Editing an antibody Fv against a Methylobacterium DUF6894 protein

The site on this DUF6894 family protein from Methylobacterium sp. J-030 posed a mixed chemical problem: hydrophobic strand residues lay among acidic and basic side chains, so a binder had to cover greasy surface without stranding charges. No experiment was run, and every structure and outcome here was computed.

Target sequence: MMPRYFIDTFDSIVAIDDVGHELQDEAAVREVGGTTLADMLGAGQKARPAAQYRAAVRDEAGKSILTASVLIVID

Starting design: VH: QVQLVESGGGLVKPGGSLRLSCVSSGFTFSYPFMSWVRQAPGGGLEWVANIRNYNNRIYYVDSVKGRFTSSRDNTKNSLFLQLNSLRAEDTGIYYCTRAAGGEYNWGQGTLVTVSS VL: DVVLTQSPLSLPVILGQPASISCRSSQSLLYMDGILVLNWFQQRPGQSPRRLIYKGSDRDSGVPERFSGSGSGTDFTLEISRVEAEDVGIYYCMQTLRSPYTFGQGTKVEIK

Residues are numbered sequentially along each chain, not by an antibody scheme. Each variant was built on, and compared with, the best design so far, called the incumbent.

The first variant paired heavy-chain G101P, at a CDR-H3 glycine that grazed target D11 and Y53, with light-chain Y31F, at a CDR-L1 tyrosine that hydrogen-bonded to target D8 and lay against F10 and I16. It ranked far worse. The complex could not be placed reliably, so neither loop stiffening nor the missing hydroxyl could be singled out.

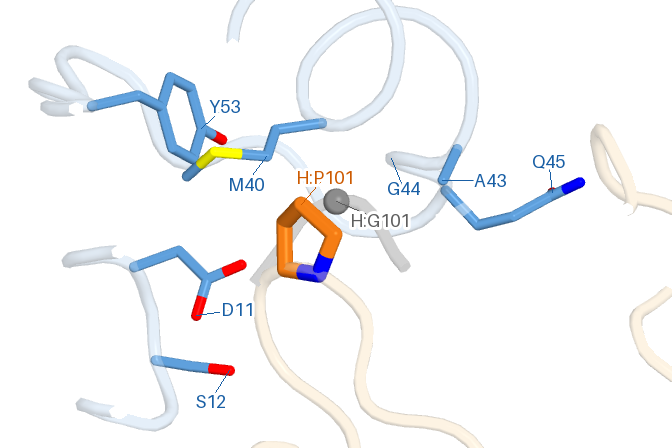
Heavy-chain G101P near target D11, Q45 and Y53, with the old side chain gray, the new one orange and target residues blue. Dashes in these pictures mark polar contacts in a single prediction; the text goes by what most predictions agree on, which may be fewer bonds.

Heavy-chain R52N shortened a CDR-H2 arginine that brushed target A15 and D17, while light-chain Y54M replaced a framework tyrosine that touched target S12 and hydrogen-bonded to R48. The ranking was essentially unchanged, and the starting design stayed. The asparagine had no lasting contact, and the methionine kept only S12, suggesting that the R48 bond was dispensable or compensated elsewhere.

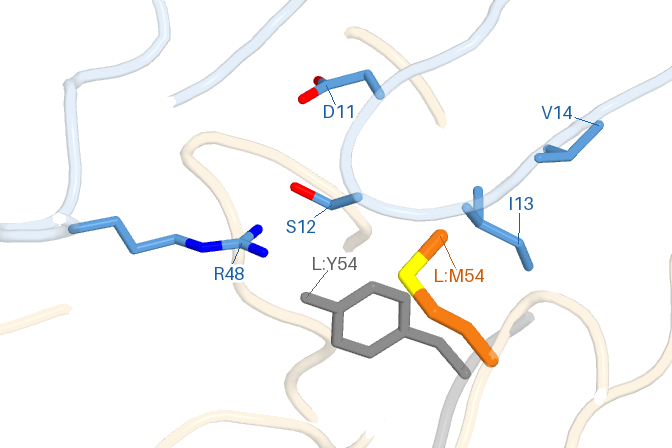
Light-chain Y54M near target S12 and R48.

Light-chain Y31F, removing the hydroxyl bonded to target D8, was next combined with light-chain G34D, at a CDR-L1 glycine with no regular partner. The pair was predicted to boost binding and became the incumbent. The phenylalanine rested against target D8 and V14, and the new aspartate took over the salt bridge to target R54 from light-chain D33. A better-placed charge may have helped, though neither edit was tested alone.

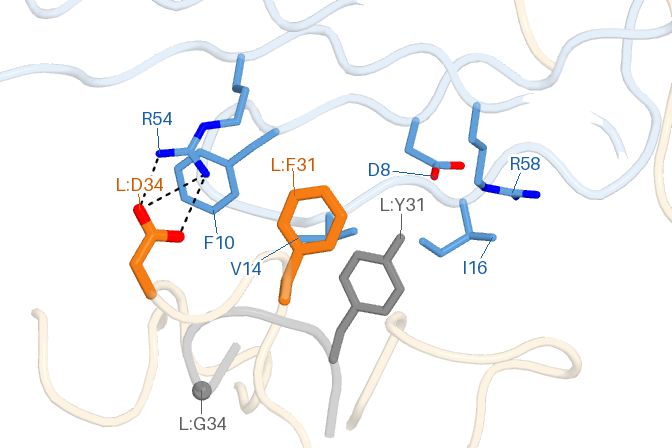
Light-chain Y31F and G34D with target D8, F10, V14 and R54.

Heavy-chain F33I changed a CDR-H1 ring lying against target A15, and heavy-chain G101P changed a glycine whose backbone now hydrogen-bonded to target D11. The modelled interface deteriorated. Isoleucine kept A15 and proline reached target D11, A51 and Y53, but heavy-chain G102 lost its backbone bonds to target D11 and S12. Proline lacks a backbone NH and restricts loop shape, so the new packing perhaps came at the price of those bonds.

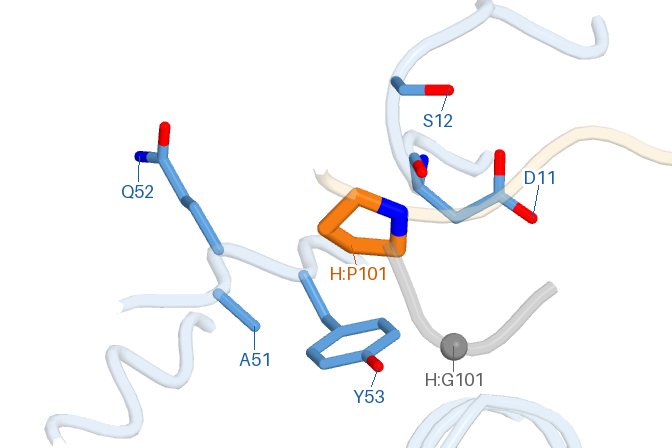
Heavy-chain G101P near target D11, A51 and Y53, with the old binder laid onto the new pose.

Another variant joined heavy-chain G101P, again at the D11-bonded glycine, to heavy-chain P32L and R57K. The CDR-H1 proline had no persistent contact, while the CDR-H2 arginine touched target V19 and sat near the like charge of target R4. This set was far inferior by the score. It gave no dependable binding geometry from which to read a cause.

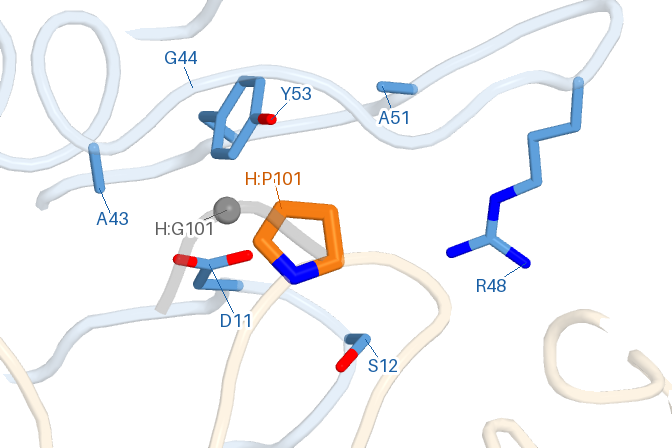
Heavy-chain G101P near target D11, S12 and Y53, with the variant laid onto the earlier design's pose.

Heavy-chain G101P was then tried with heavy-chain Y54R, at a CDR-H2 tyrosine nestled against target I7, H21 and V32, and light-chain I35V, at a CDR-L1 isoleucine touching target F10. Predicted binding diminished sharply. The docking was too uncertain to show whether losing the ring, trimming the isoleucine or stiffening the loop mattered most.

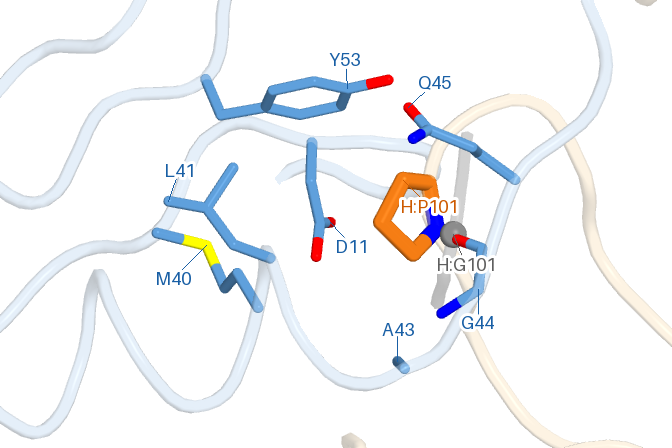
Heavy-chain G101P near target D11, M40, Q45 and Y53.

Heavy-chain P32L, F33I and M34S rewrote a stretch of CDR-H1 in which only the phenylalanine held a stable contact, with target A15. The variant ranked worse. Leucine just grazed target D11, isoleucine retained A15, and serine found no partner. Light-chain F31 shifted from target D8 and V14 to F10, so the cost may have been indirect, perhaps through weaker internal support for the loop.

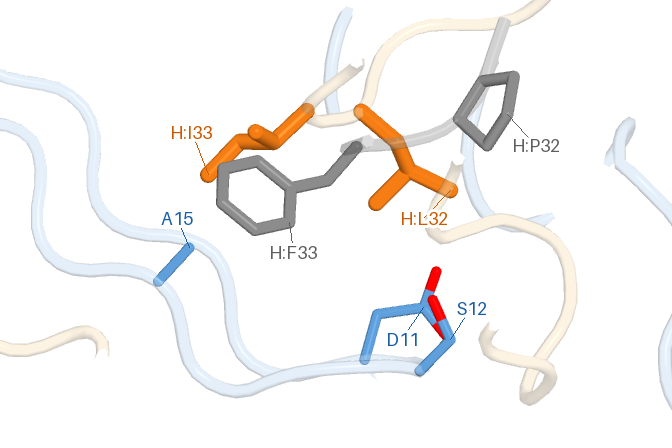
Heavy-chain P32L and F33I with target D11, S12 and A15.

Heavy-chain P32L, Y54R and G101P together replaced the non-contacting proline, the tyrosine against target I7, H21 and V32, and the glycine bonded to target D11. The modelled interface deteriorated severely. No credible arrangement of the complex emerged, leaving the result unexplained.

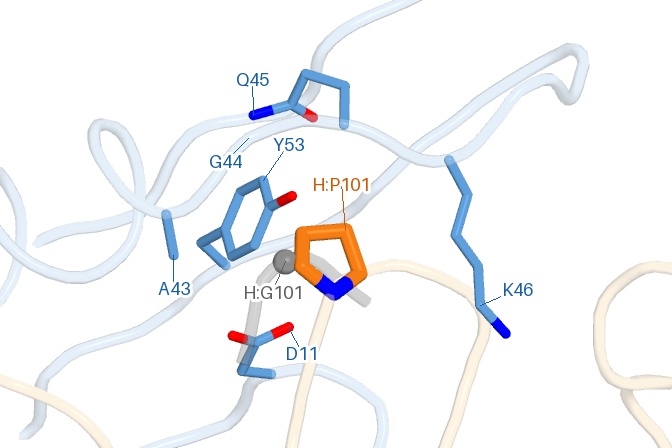
Heavy-chain G101P near target D11, Q45 and Y53, with the variant laid onto the earlier design's pose.

Heavy-chain Y54R and G101P, at the same tyrosine and glycine, were also combined with heavy-chain N56D, at a CDR-H2 asparagine that made no consistent contact. This variant was superior by the score, and all its edits were carried forward. The arginine formed a salt bridge with target D39. The proline fitted against target D11, Q45, A51 and Y53, with backbone hydrogen bonds to K46 and A47 that plausibly offset those lost by heavy-chain G102. The aspartate had no steady partner, but might have balanced the positive charge of CDR-H2. Since the other two edits had also appeared in much poorer variants, their value evidently depended on context.

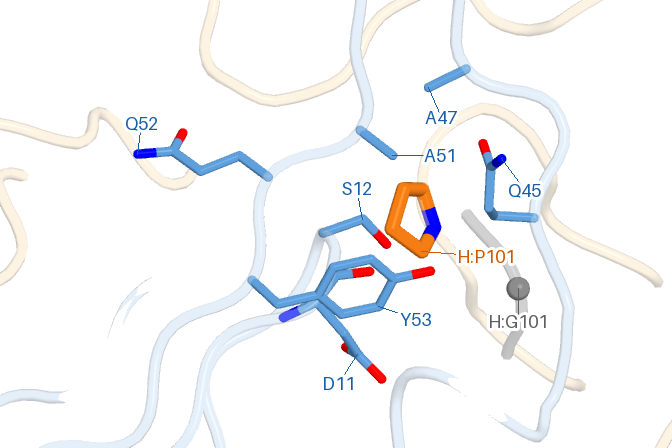
Heavy-chain G101P near target D11, Q45, A47 and Y53, with the old binder laid onto the new pose.

On that incumbent, heavy-chain P32L, F33I and R57K came with light-chain S99A in CDR-L3. The proline and serine lacked firm contacts, the phenylalanine touched target I13 and A15, and the arginine touched target V19. The modelled interface improved, and this became the incumbent. Leucine reached target A43, isoleucine kept A15, and lysine held V19 while forming a salt bridge with target D18; alanine remained unengaged. The heavy-chain edits had each appeared in losing variants, so they may have suited the rearranged interface, though none could claim individual credit.

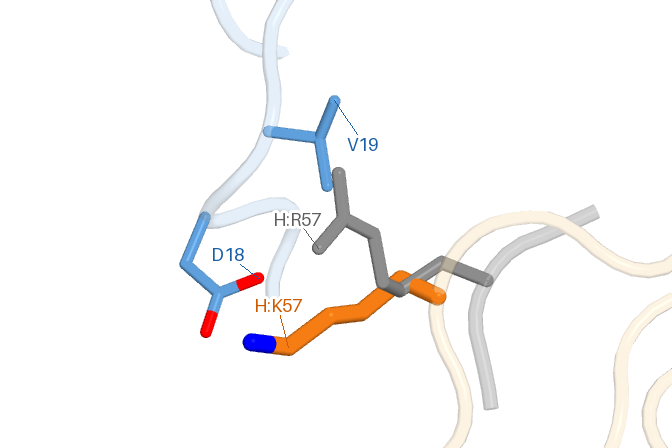
Heavy-chain R57K with target D18 and V19.

Heavy-chain T28R altered a CDR-H1 threonine skimming target G42 and A43, heavy-chain R52Y an arginine skimming target I16 and D17, and light-chain Y54N the tyrosine against target S12. The variant ranked much worse. The new arginine bonded to the target G42 backbone and the new tyrosine met target A15, but the asparagine lost S12. Heavy-chain R98 lost its backbone partner, target A43, and heavy-chain P101 lost its bond to target K46, suggesting that peripheral gains had unsettled CDR-H3.

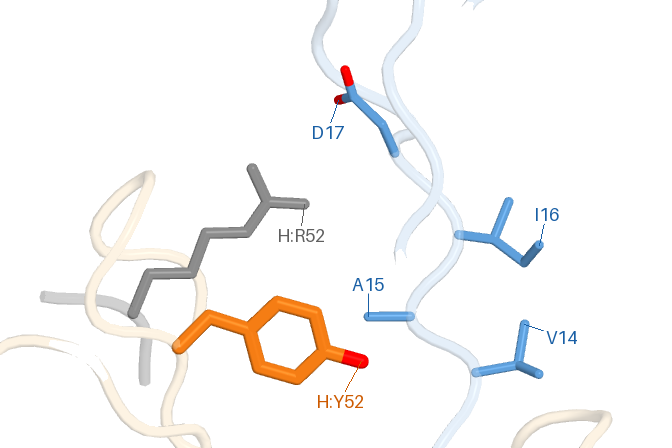
Heavy-chain R52Y near target A15, I16 and D17.

Heavy-chain G102K added charge at a glycine lightly touching target K46 and A47. With it came light-chain I35R, at the isoleucine against target F10, Q52 and R54, and light-chain V37E, at a valine against target V14. These edits were predicted to diminish binding greatly. No trustworthy pose resulted, but burying charges on hydrophobic strands and placing positive groups beside target K46 and R54 were plausible penalties.

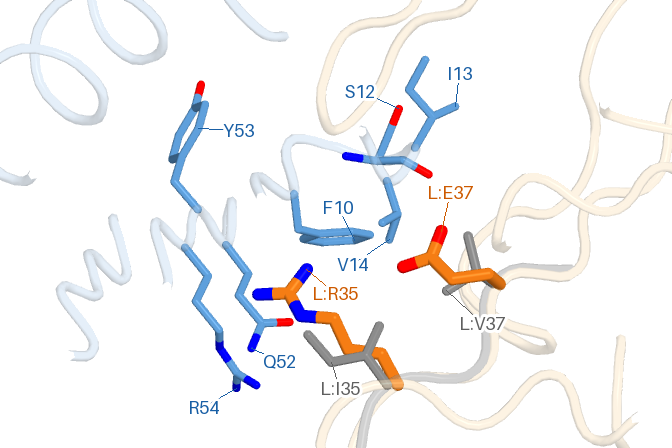
Light-chain I35R and V37E near target F10, V14 and R54, with the variant laid onto the earlier design's pose.

Light-chain Y54M, at the tyrosine against target S12, was paired with light-chain L97P, at a CDR-L3 leucine against target V14. The result was far inferior by the score. Methionine only brushed the target, while proline touched target V14 and I16 and gained a backbone bond to I16. Heavy-chain K57 lost its salt bridge to target D18, and heavy-chain P101 its bonds to target K46 and A47, so the local gain probably came with a costly shift of the whole binder.

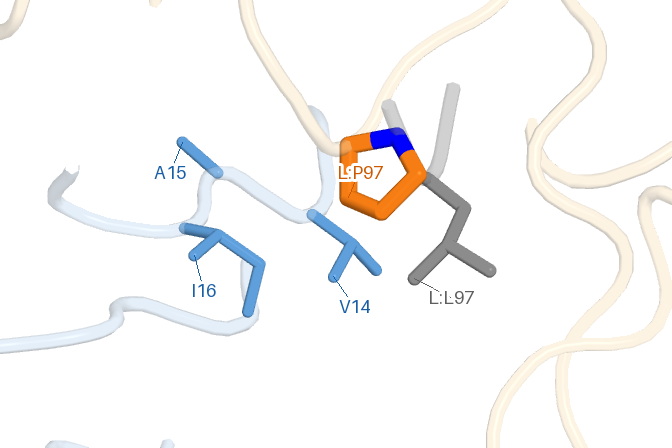
Light-chain L97P with target V14, A15 and I16.

Heavy-chain T28I, at the threonine near target G42 and A43, accompanied light-chain L97Y, at the leucine against target V14. The pair ranked worse. Isoleucine found no lasting contact, and the larger tyrosine still touched only V14. Heavy-chain E103 gained a salt bridge with target R48, but heavy-chain P101 slipped from target Q45 and K46, which may have mattered more.

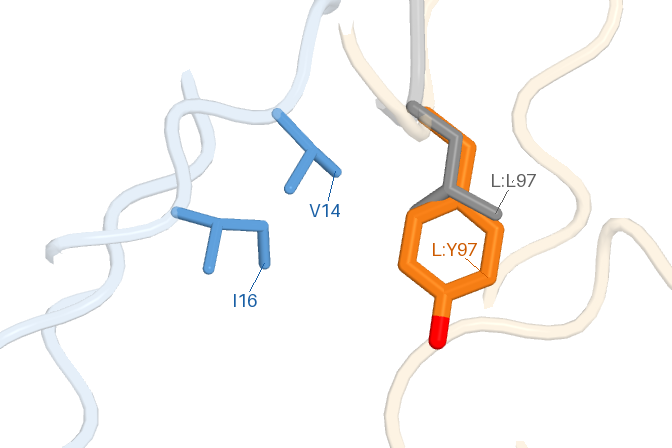
Light-chain L97Y with target V14 and I16.

Heavy-chain A99S added a hydroxyl to a CDR-H3 alanine against target I13, and light-chain Y101F removed the CDR-L3 hydroxyl bonded to the backbone of target V14. Predicted binding diminished steeply. Serine kept I13 and bonded to target D11, whereas phenylalanine made only glancing contact with target I13 and V14. An unsatisfied backbone group was a likely cost, although extra polarity beside I13 could also have contributed.

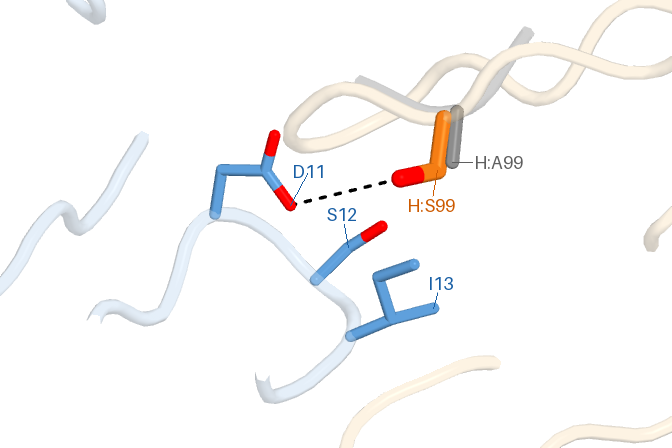
Heavy-chain A99S with target D11, S12 and I13.

Heavy-chain S30G, at a CDR-H1 serine by now without a regular partner, was combined with heavy-chain G102D, at the glycine near target K46 and A47, and light-chain L97I, at the leucine against target V14. The modelled interface deteriorated drastically. The pose was too uncertain to interpret. Variants with either charge at heavy-chain position 102 had fared badly, hinting at a need for glycine's small size or flexibility, but both carried other edits.

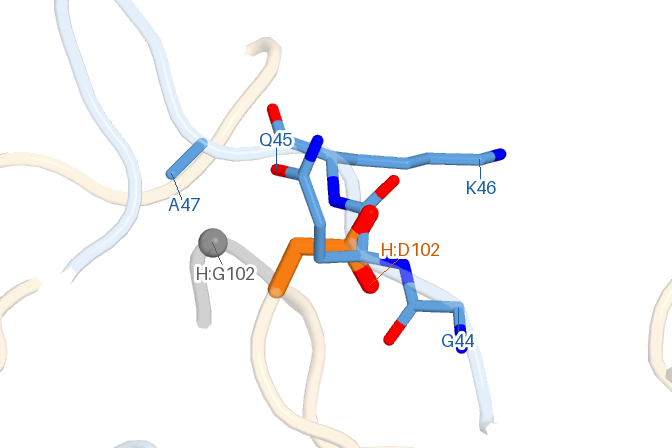
Heavy-chain G102D near target K46 and A47, with the variant laid onto the earlier design's pose.

The best design overall carried heavy-chain P32L, F33I, Y54R, N56D, R57K and G101P, and light-chain Y31F, G34D and S99A. It ranked far better than the start, with a moderately confident predicted interface.

Final design: VH: QVQLVESGGGLVKPGGSLRLSCVSSGFTFSYLIMSWVRQAPGGGLEWVANIRNRNDKIYYVDSVKGRFTSSRDNTKNSLFLQLNSLRAEDTGIYYCTRAAPGEYNWGQGTLVTVSS VL: DVVLTQSPLSLPVILGQPASISCRSSQSLLFMDDILVLNWFQQRPGQSPRRLIYKGSDRDSGVPERFSGSGSGTDFTLEISRVEAEDVGIYYCMQTLRAPYTFGQGTKVEIK

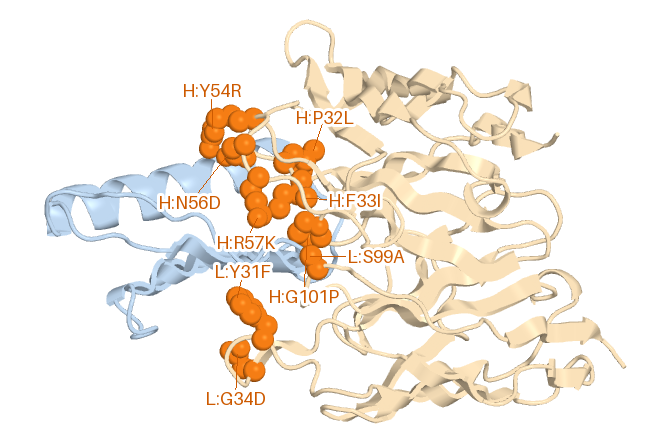
The whole final complex, with the target pale blue, the binder pale orange and side chains that differ from the start as orange spheres.

The predictions favored hydrophobic cover over target F10, I13, V14 and A15, supplied by light-chain F31, I35, V37 and L97 and heavy-chain I33 and A99. They also favored satisfying the backbone of target V14, through light-chain T96 and the hydroxyl of light-chain Y101. Heavy-chain P101, in the right company, fitted against target A51 and Y53 and bonded to the K46 and A47 backbone, while heavy-chain L32 and R98 held target A43.

Complementary charges suited the edges: an acid at light-chain position 34 for target R54, and a base at heavy-chain position 57 for target D18. The salt bridge from heavy-chain R54 to target D39 did not persist in the final model. With the caution that edits always came in groups, the predictions argued against charging the hydrophobic contacts, replacing heavy-chain G102 or light-chain L97, removing the light-chain Y101 hydroxyl, or gaining peripheral contacts at the expense of the CDR-H3 backbone bonds.